Mutations in an antibody Fv designed against KhpA

The target is the RNA-binding protein KhpA from Eubacteriales: MSTDISELQELLLFLCRSLVLDTEAVQVKIDEQGNTVAMKVTCSPDDMGRLIGRGGRRAQAIRVLMKAKASQVDRRVVIDFVD

The starting Fv, with its heavy chain (HC) and light chain (LC) each numbered sequentially, is: VH: DVQLQESGPSLVKPSQTLSLTCSVTGDSIRIRIISWIRKFPGNRLEYMGFVYSSGFKFYNPSLKSRISITRDTSKNQYYLDLNSVTTEDTATYYCANGSLDYWGQGTLVTVSA VL: DIVLTQSPATLSVTPGNSVSLSCRASQSVDIYLHWYQQKSHESPRLLIKYASTLESGIPSRFSGSGSGTDFTLSINSVETEDFGMYFCQQRLTLLHTFGGGTKLEIK

In silico complex, binder last:
Amino acid sequence: MSTDISELQELLLFLCRSLVLDTEAVQVKIDEQGNTVAMKVTCSPDDMGRLIGRGGRRAQAIRVLMKAKASQVDRRVVIDFVD
Amino acid sequence: DVQLQESGPSLVKPSQTLSLTCSVTGDSIRIRIISWIRKFPGNRLEYMGFVYSSGFKFYNPSLKSRISITRDTSKNQYYLDLNSVTTEDTATYYCANGSLDYWGQGTLVTVSA
Amino acid sequence: DIVLTQSPATLSVTPGNSVSLSCRASQSVDIYLHWYQQKSHESPRLLIKYASTLESGIPSRFSGSGSGTDFTLSINSVETEDFGMYFCQQRLTLLHTFGGGTKLEIK
Repeated sequence: MSTDISELQELLLFLCRSLVLDTEAVQVKIDEQGNTVAMKVTCSPDDMGRLIGRGGRRAQAIRVLMKAKASQVDRRVVIDFVD
Repeated sequence: DVQLQESGPSLVKPSQTLSLTCSVTGDSIRIRIISWIRKFPGNRLEYMGFVYSSGFKFYNPSLKSRISITRDTSKNQYYLDLNSVTTEDTATYYCANGSLDYWGQGTLVTVSA
Repeated sequence: DIVLTQSPATLSVTPGNSVSLSCRASQSVDIYLHWYQQKSHESPRLLIKYASTLESGIPSRFSGSGSGTDFTLSINSVETEDFGMYFCQQRLTLLHTFGGGTKLEIK
């Protein structure tokens, strides 16, 4: 895994772990598809609502932050919370 | 692998509540979210909403006052209730996982007097 | 609500020829757009994720492109099993809206 993808994964893990109760259950699966880094977040079932937030507001905020970071390393990122 | 199966009545009268069950079998631990989708005559698809195991849910605003999506975790079953149906609710109803890569076979529900 | 407009509504093609199906979003969905196929009497089948990523098990004659508001599904050398309905879906918002569909039929 390249340094830039590792930085994206670490940031997403940090954001998600900051919002959940069971931090050890948070996992981020990476699927690199050309210039796009697809990241799938899993966590305990009881925590997914905390990550998504009412109306999807937390998920959208996470996506905005991750898009900004990915732009710094010339990557496109997609974040999938719905499993 | 995972299997999803819709069940419930095929005929419902106007003004009644349409109630459907989605049963999840196989590797069901992979399914933490169930979505409901319906296909109208004329092939239009409508996303109805989802529920997480924690009770977090989302409903299509066009259905918000009439829809309820619930789960019985002990049975690996998910339920769709749609109140006050009209003939315009005639559709094939599907359950699917959150990523929509596993779909049930669908069940046709006709709303008719 | 984000509205997805698919065109054409019906596309007639002779097997062996190539086609492109259009999906246009009312506002940007970035690349959070998926494509599905639904044949008669079957459930929808995911073909393309995130505008251009081919789902596992889907033949390489299918491809997707686009971002923002304009998206294309291409089928190179259409085969007889490809006839049916094709839907785009956006997943940027929680309301995972579908397009109205394109029917691919034999010419």

All structures and effects described here are computed predictions, and none has been confirmed by experiment.

Candidate 1. The short version for LC T93→D is that binding is likely worse. The threonine, in CDR-L3, has no steady contact with the target, and the aspartate only grazes target Q60. HC Y52 gains packing against target P45, so the contacts do not explain the decline. The starting design remains the parent.

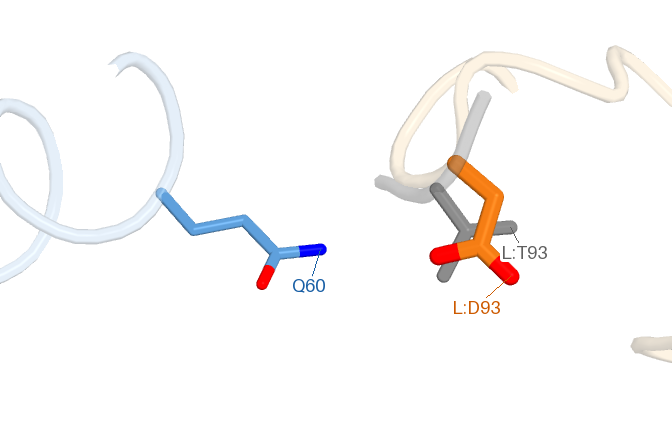
LC T93→D beside target Q60, with the old side chain in gray, the new one in orange and target residues in blue. Throughout, dashed lines are the polar contacts of just the one model drawn; the text follows the consensus of the predictions, so the two can differ.

Candidate 2. The HC S99→Y + LC D30→T variant is predicted to bind far worse. In the parent, HC S99 in CDR-H3 lightly touches target V82 and D83, and LC D30 in CDR-L1 forms a salt bridge with target K67. The variant cannot be placed reliably on the target. Crowding by the tyrosine, loss of the charge pair, or both could be responsible. Neither mutation is kept.

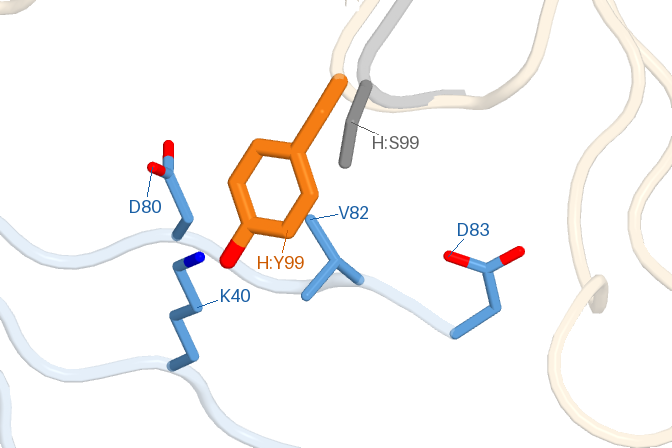
HC S99→Y with target K40, D80, V82 and D83.

Candidate 3. Relative to the parent, LC I31→Q + LC Y32→Q is predicted to be highly detrimental to binding. Both original CDR-L1 residues rest on V78 in a target strand. LC I31 also packs against target R76, while LC Y32 lies against target R63 and hydrogen bonds to the backbone of target I79. No dependable complex emerges with the two glutamines, which suggests that flexible polar side chains cannot replace the combined aliphatic and aromatic surface. The parent stands.

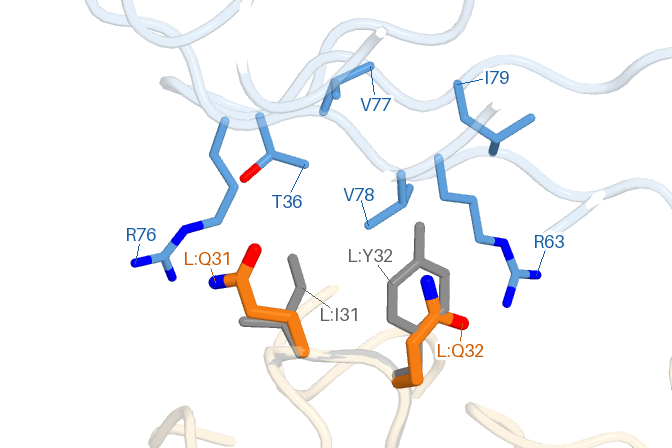
LC I31→Q + LC Y32→Q laid onto the parent's pose, with target R63, R76, V78 and I79.

Candidate 4. For HC I33→Q, computed affinity is similar to that of the parent. This CDR-H1 isoleucine packs against target V82, whereas the glutamine only brushes target D83. Its neighbor HC R32 gains packing against target D83, which may offset the lost hydrophobic contact. The candidate is not adopted.

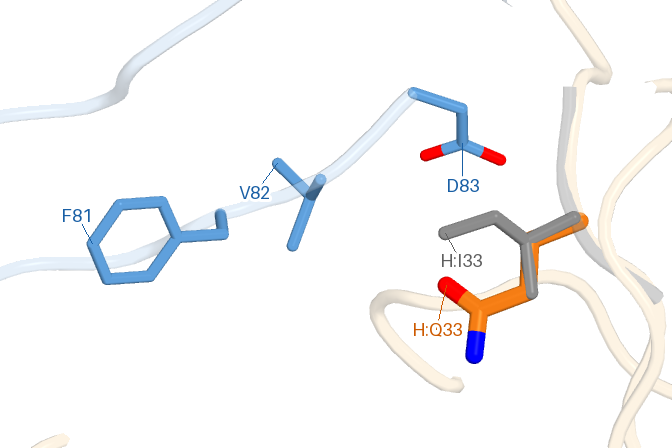
HC I33→Q with target F81, V82 and D83.

Candidate 5. HC I33→Q + LC L92→F is expected to raise affinity for the target. In CDR-L3, the backbone of LC L92 hydrogen bonds to target R63, and with phenylalanine it bonds to both Q60 and R63 of that target helix. HC Q33 gives up the contact with target V82, while HC R32 gains packing against target D83 and LC Y50 against target D80. Comparison with candidate 4 suggests that the phenylalanine helps in this setting, but its hydrogen bonds come from the backbone and show no direct role for the ring. The double mutant becomes the parent.

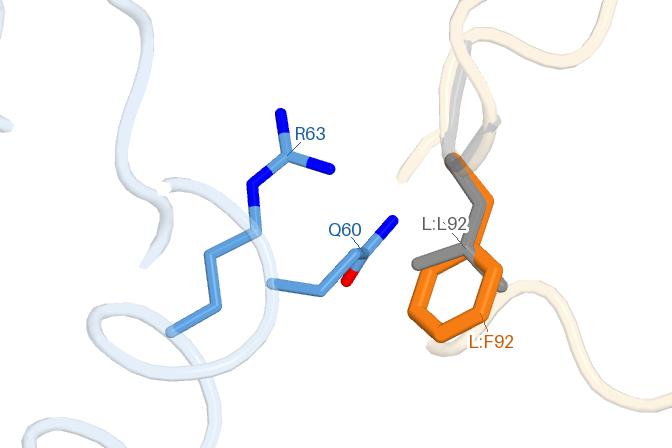
LC L92→F with target Q60 and R63.

Candidate 6. If the binder acquires LC Y32→R + LC L94→N, the complex is predicted to be much less stable. In the parent, LC Y32 packs against target R63 and V78 and hydrogen bonds to target R63 and the I79 backbone. LC L94, in CDR-L3, covers target I52, G55 and G56. The variant's binding mode is uncertain. Arginine would bring a like charge toward target R63, and asparagine would put an amide on a largely nonpolar patch, so either could do harm. Both are discarded.

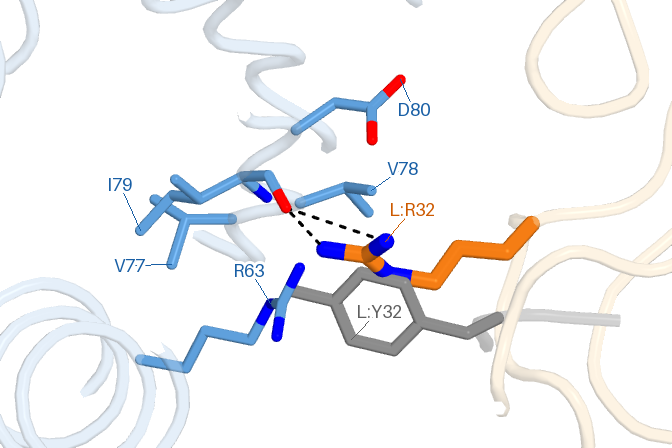
LC Y32→R with target R63 and V77 through D80.

Candidate 7. In brief, LC I31→L gives better predicted binding. Leucine packs against target R76 and V78 just as isoleucine does, and LC S67 gains a hydrogen bond to target R76. Moving the side chain's branch point may let that arginine settle more favorably while keeping the valine covered. The mutation is carried forward.

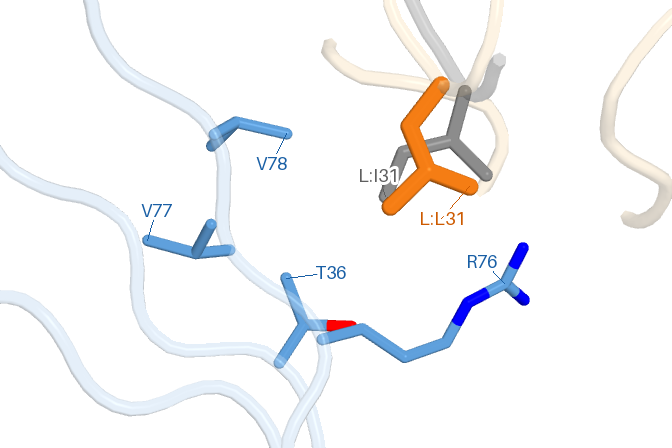
LC I31→L with target T36, R76, V77 and V78.

Candidate 8. The LC D30→E variant is expected to bind about as well as the parent. Glutamate preserves the salt bridge with target K67, and its longer side chain also packs against that lysine. Elsewhere, HC R32 and HC Q33 lose backbone hydrogen bonds to target D83. Either acidic residue appears to serve here, and the parent keeps its aspartate.

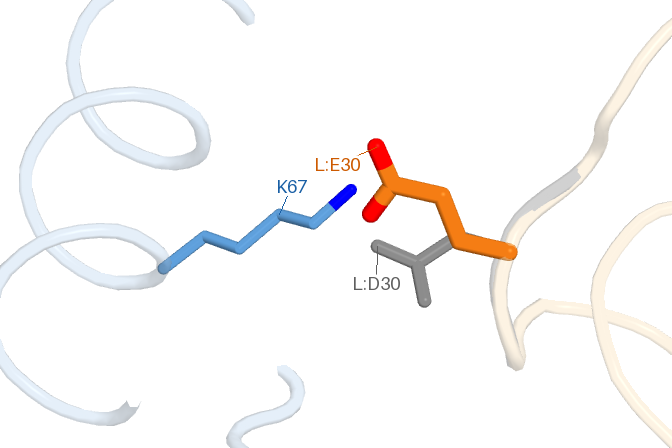
LC D30→E with target K67.

Candidate 9. HC S54→G is predicted to benefit binding relative to the parent. The CDR-H2 serine packs against target P45 and hydrogen bonds to its backbone, whereas glycine only skims target P45 and D46. HC R32 also loses its packing against target P45, and both it and HC Q33 lose backbone hydrogen bonds to target D83. These losses do not account for an improvement, although glycine may allow the loop a less strained conformation. This candidate becomes the parent.

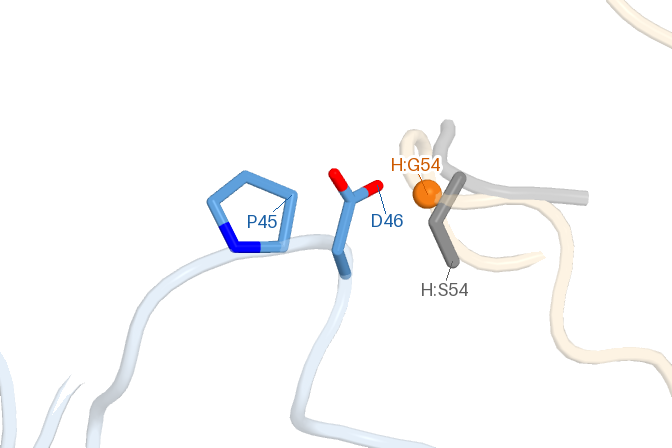
HC S54→G with target P45 and D46.

Candidate 10. With HC R32→K, modelled affinity stays close to the parent's. The CDR-H1 arginine packs against target D83 and hydrogen bonds to the backbone of target C43. Lysine retains the packing and the positive charge near the target's acidic end but drops the hydrogen bond, which therefore seems dispensable. The arginine stays.

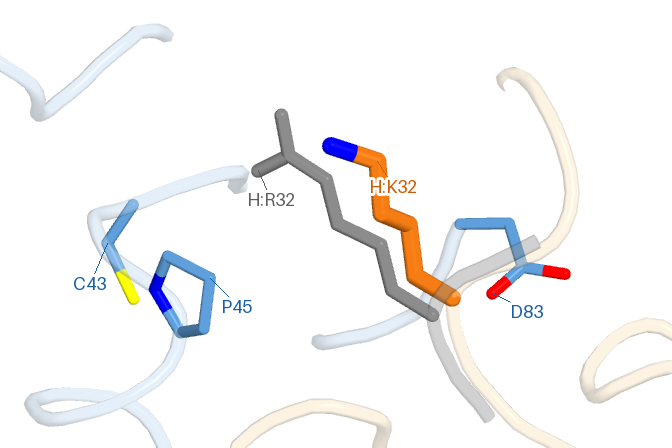
HC R32→K with target C43, P45 and D83.

Candidate 11. LC R91→S + LC F92→L is expected to leave affinity intact. LC position 91, in CDR-L3, makes only marginal contact with target R63 as either arginine or serine. Leucine at LC 92 keeps the backbone hydrogen bond to target R63 and loses the one to target Q60. Unless the two effects cancel, neither large side chain seems essential. The parent is unchanged.

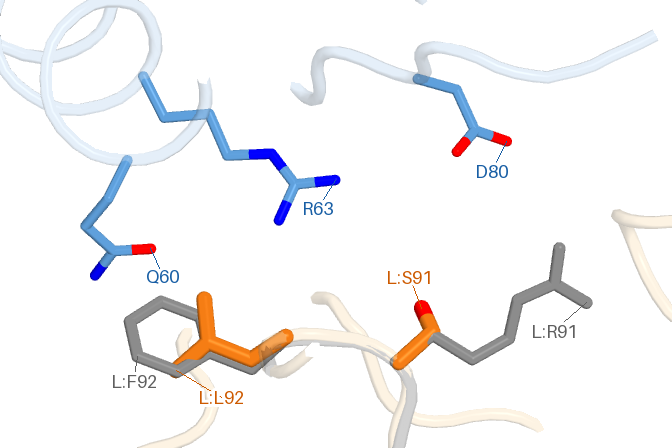
LC R91→S + LC F92→L with target Q60, R63 and D80.

Candidate 12. With LC Y32→S + LC Y50→E in the binder, the modelled complex is far less stable. Serine is too short to reproduce the reach of LC Y32 across target R63, V78 and I79. LC Y50, in CDR-L2, packs against target V78 and hydrogen bonds to target D80, an acid that glutamate could repel. The variant has no trustworthy placement, plausibly because target V78 loses two aromatic partners at once, although the individual effects cannot be separated. Neither mutation is retained.

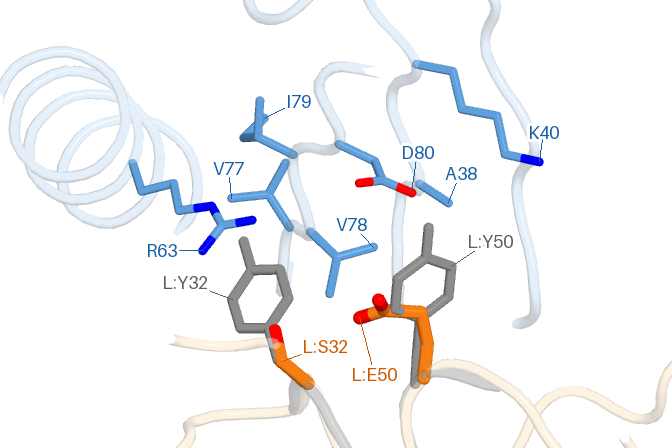
LC Y32→S + LC Y50→E laid onto the parent's pose, with target R63, V78, I79 and D80.

Candidate 13. For LC F92→L alone, the prediction is essentially no change in binding. The backbone hydrogen bond to target Q60 again disappears while that to target R63 persists, and HC R32 loses its bond to the backbone of target C43. Whatever phenylalanine contributes in candidate 5, the present parent does not appear to depend on it. Comparison with candidate 11 also suggests that LC R91→S has little effect of its own. LC F92 remains in place.

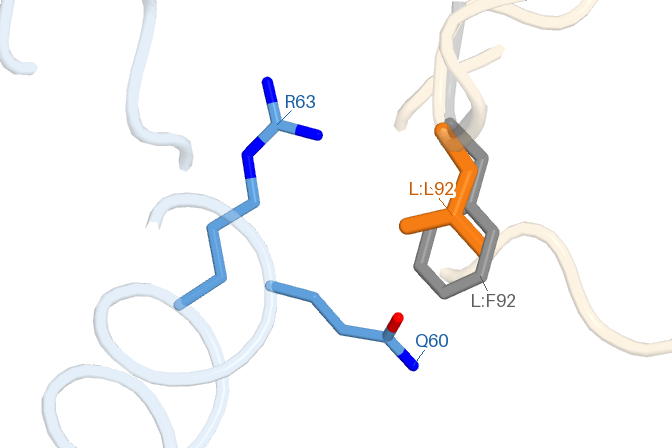
LC F92→L with target Q60 and R63.

Candidate 14. The LC D30→K variant is predicted to bind worse. The salt bridge with target K67 gives way to two positive charges close together. LC L94 also loses its packing against target I52, and new contacts from HC N97 and HC S99 to target D83 apparently do not compensate. Since glutamate is tolerated and lysine is not, charge probably matters more than length at this position. The aspartate is kept.

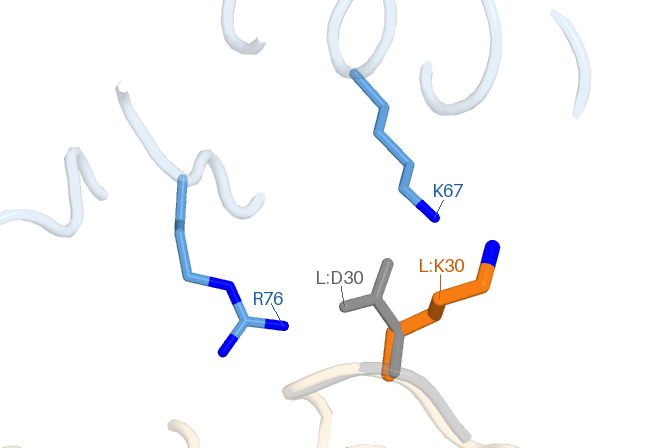
LC D30→K with target K67 and R76.

Candidate 15. Relative to the parent, HC S53→Y is expected to be neutral for binding. The CDR-H2 serine hardly reaches target P45, whereas tyrosine packs against it. Aromatic rings often pair well with proline, but the added contact brings no evident advantage here, and the mutation is not taken up.

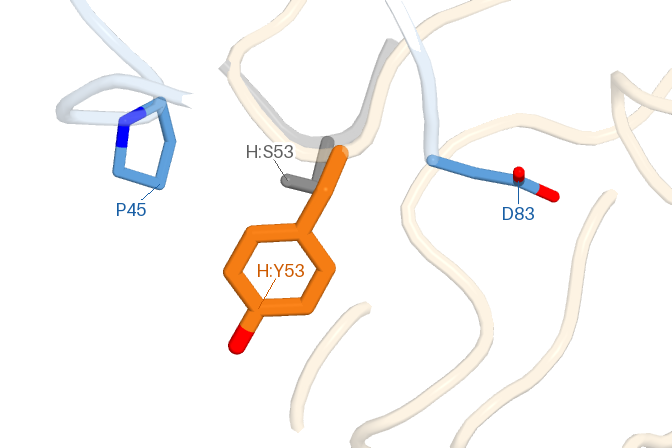
HC S53→Y with target P45 and D83.

Candidate 16. For HC R32→N + LC Y32→F, computed affinity is far lower than the parent's. Phenylalanine preserves the packing against target R63 and V78 but, lacking the hydroxyl, loses the hydrogen bonds to target R63 and the I79 backbone. The shorter asparagine at HC 32 loses the bond to target C43 and most of the contact with target D83. Because the C43 bond seems dispensable in candidate 10, the missing hydroxyl or the loss of a long basic side chain near target D83 is the likelier cause. This pair cannot distinguish them, and it is discarded.

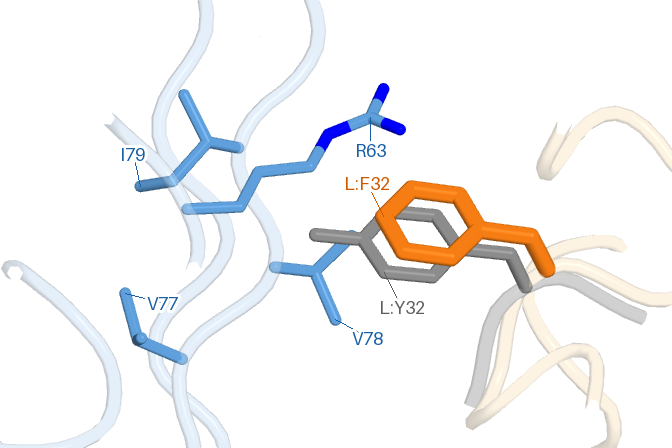
LC Y32→F with target R63, V77, V78 and I79.

Candidate 17. LC T53→W + LC R91→S is expected to increase affinity. The CDR-L2 threonine packs only against target Q33, whereas tryptophan spreads over target strand residues D31, E32, Q33, T36 and A38. LC Y50 also gains packing against target A38, and HC R32 loses its bond to target C43. LC S91, like the arginine, only grazes target R63. Since that mutation appears neutral in candidates 11 and 13 taken together, the broad indole ring is the probable source of the gain. Both mutations are carried forward.

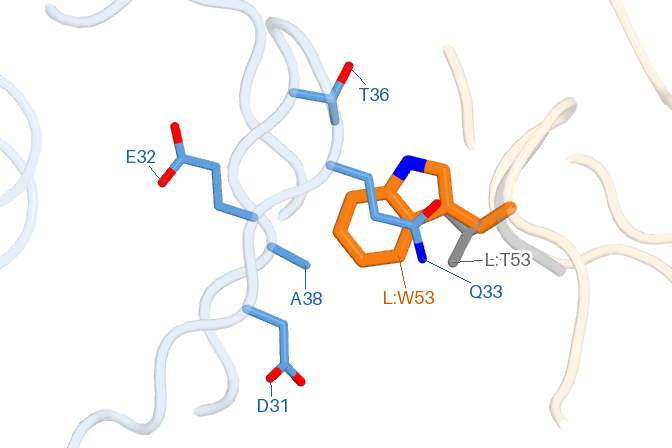
LC T53→W with target D31, E32, Q33, T36 and A38.

Candidate 18. If the binder acquires LC W53→F + LC T93→Q, the complex is predicted to be about as stable as before. Phenylalanine loses target E32 but still covers target D31, Q33, T36 and A38, suggesting that a smaller aromatic ring suffices. LC Q93 makes the same glancing contact with target Q60 as threonine does. The parent is retained.

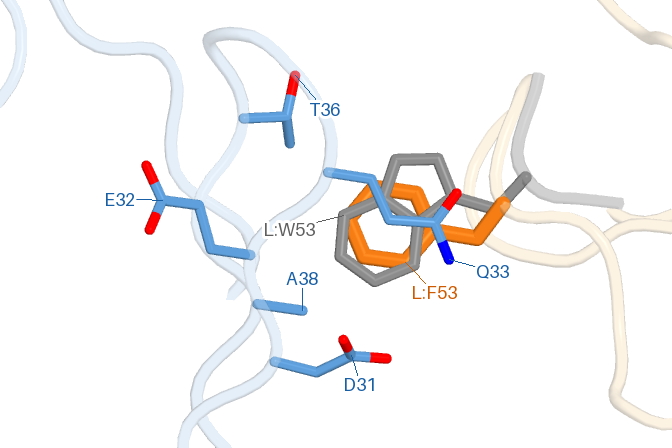
LC W53→F with target D31, E32, Q33, T36 and A38.

The best design overall is candidate 17, which is predicted to bind far better than the starting Fv. It carries HC I33→Q + HC S54→G + LC I31→L + LC T53→W + LC R91→S + LC L92→F, and its sequence is: VH: DVQLQESGPSLVKPSQTLSLTCSVTGDSIRIRQISWIRKFPGNRLEYMGFVYSGGFKFYNPSLKSRISITRDTSKNQYYLDLNSVTTEDTATYYCANGSLDYWGQGTLVTVSA VL: DIVLTQSPATLSVTPGNSVSLSCRASQSVDLYLHWYQQKSHESPRLLIKYASWLESGIPSRFSGSGSGTDFTLSINSVETEDFGMYFCQQSFTLLHTFGGGTKLEIK

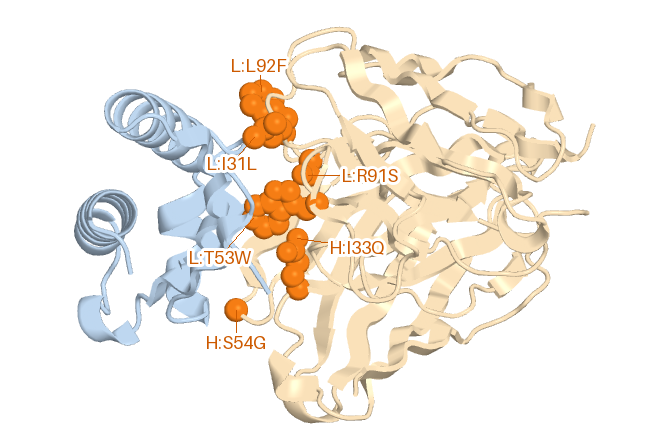
The final complex, with the target in pale blue, the binder in pale orange and side chains that differ from the start as orange spheres.

Against KhpA, the predictions favor hydrophobic and aromatic cover around target V78. Leucine is preferred to isoleucine at LC 31, and tyrosines at LC 32 and LC 50 combine packing with hydrogen bonds to target R63, I79 and D80. The predictions also favor tryptophan or phenylalanine at LC 53, over target Q33, T36 and A38, and an acid at LC 30, which in the final design pairs with both target K67 and R76. LC L94, HC Y52 and HC F56 cover a second patch around target I52, although none is tested alone. Glycine is favored over serine at HC 54, arginine or lysine serves at HC 32, and LC 92, which bonds through its backbone, accepts leucine or phenylalanine in the later parent.

The predictions disfavor lysine at LC 30 and aspartate at LC 93. They also argue against combining tyrosine at HC 99 with loss of the LC 30 acid, and against replacing LC Y32: every candidate that does so fares far worse, though each also carries a second mutation.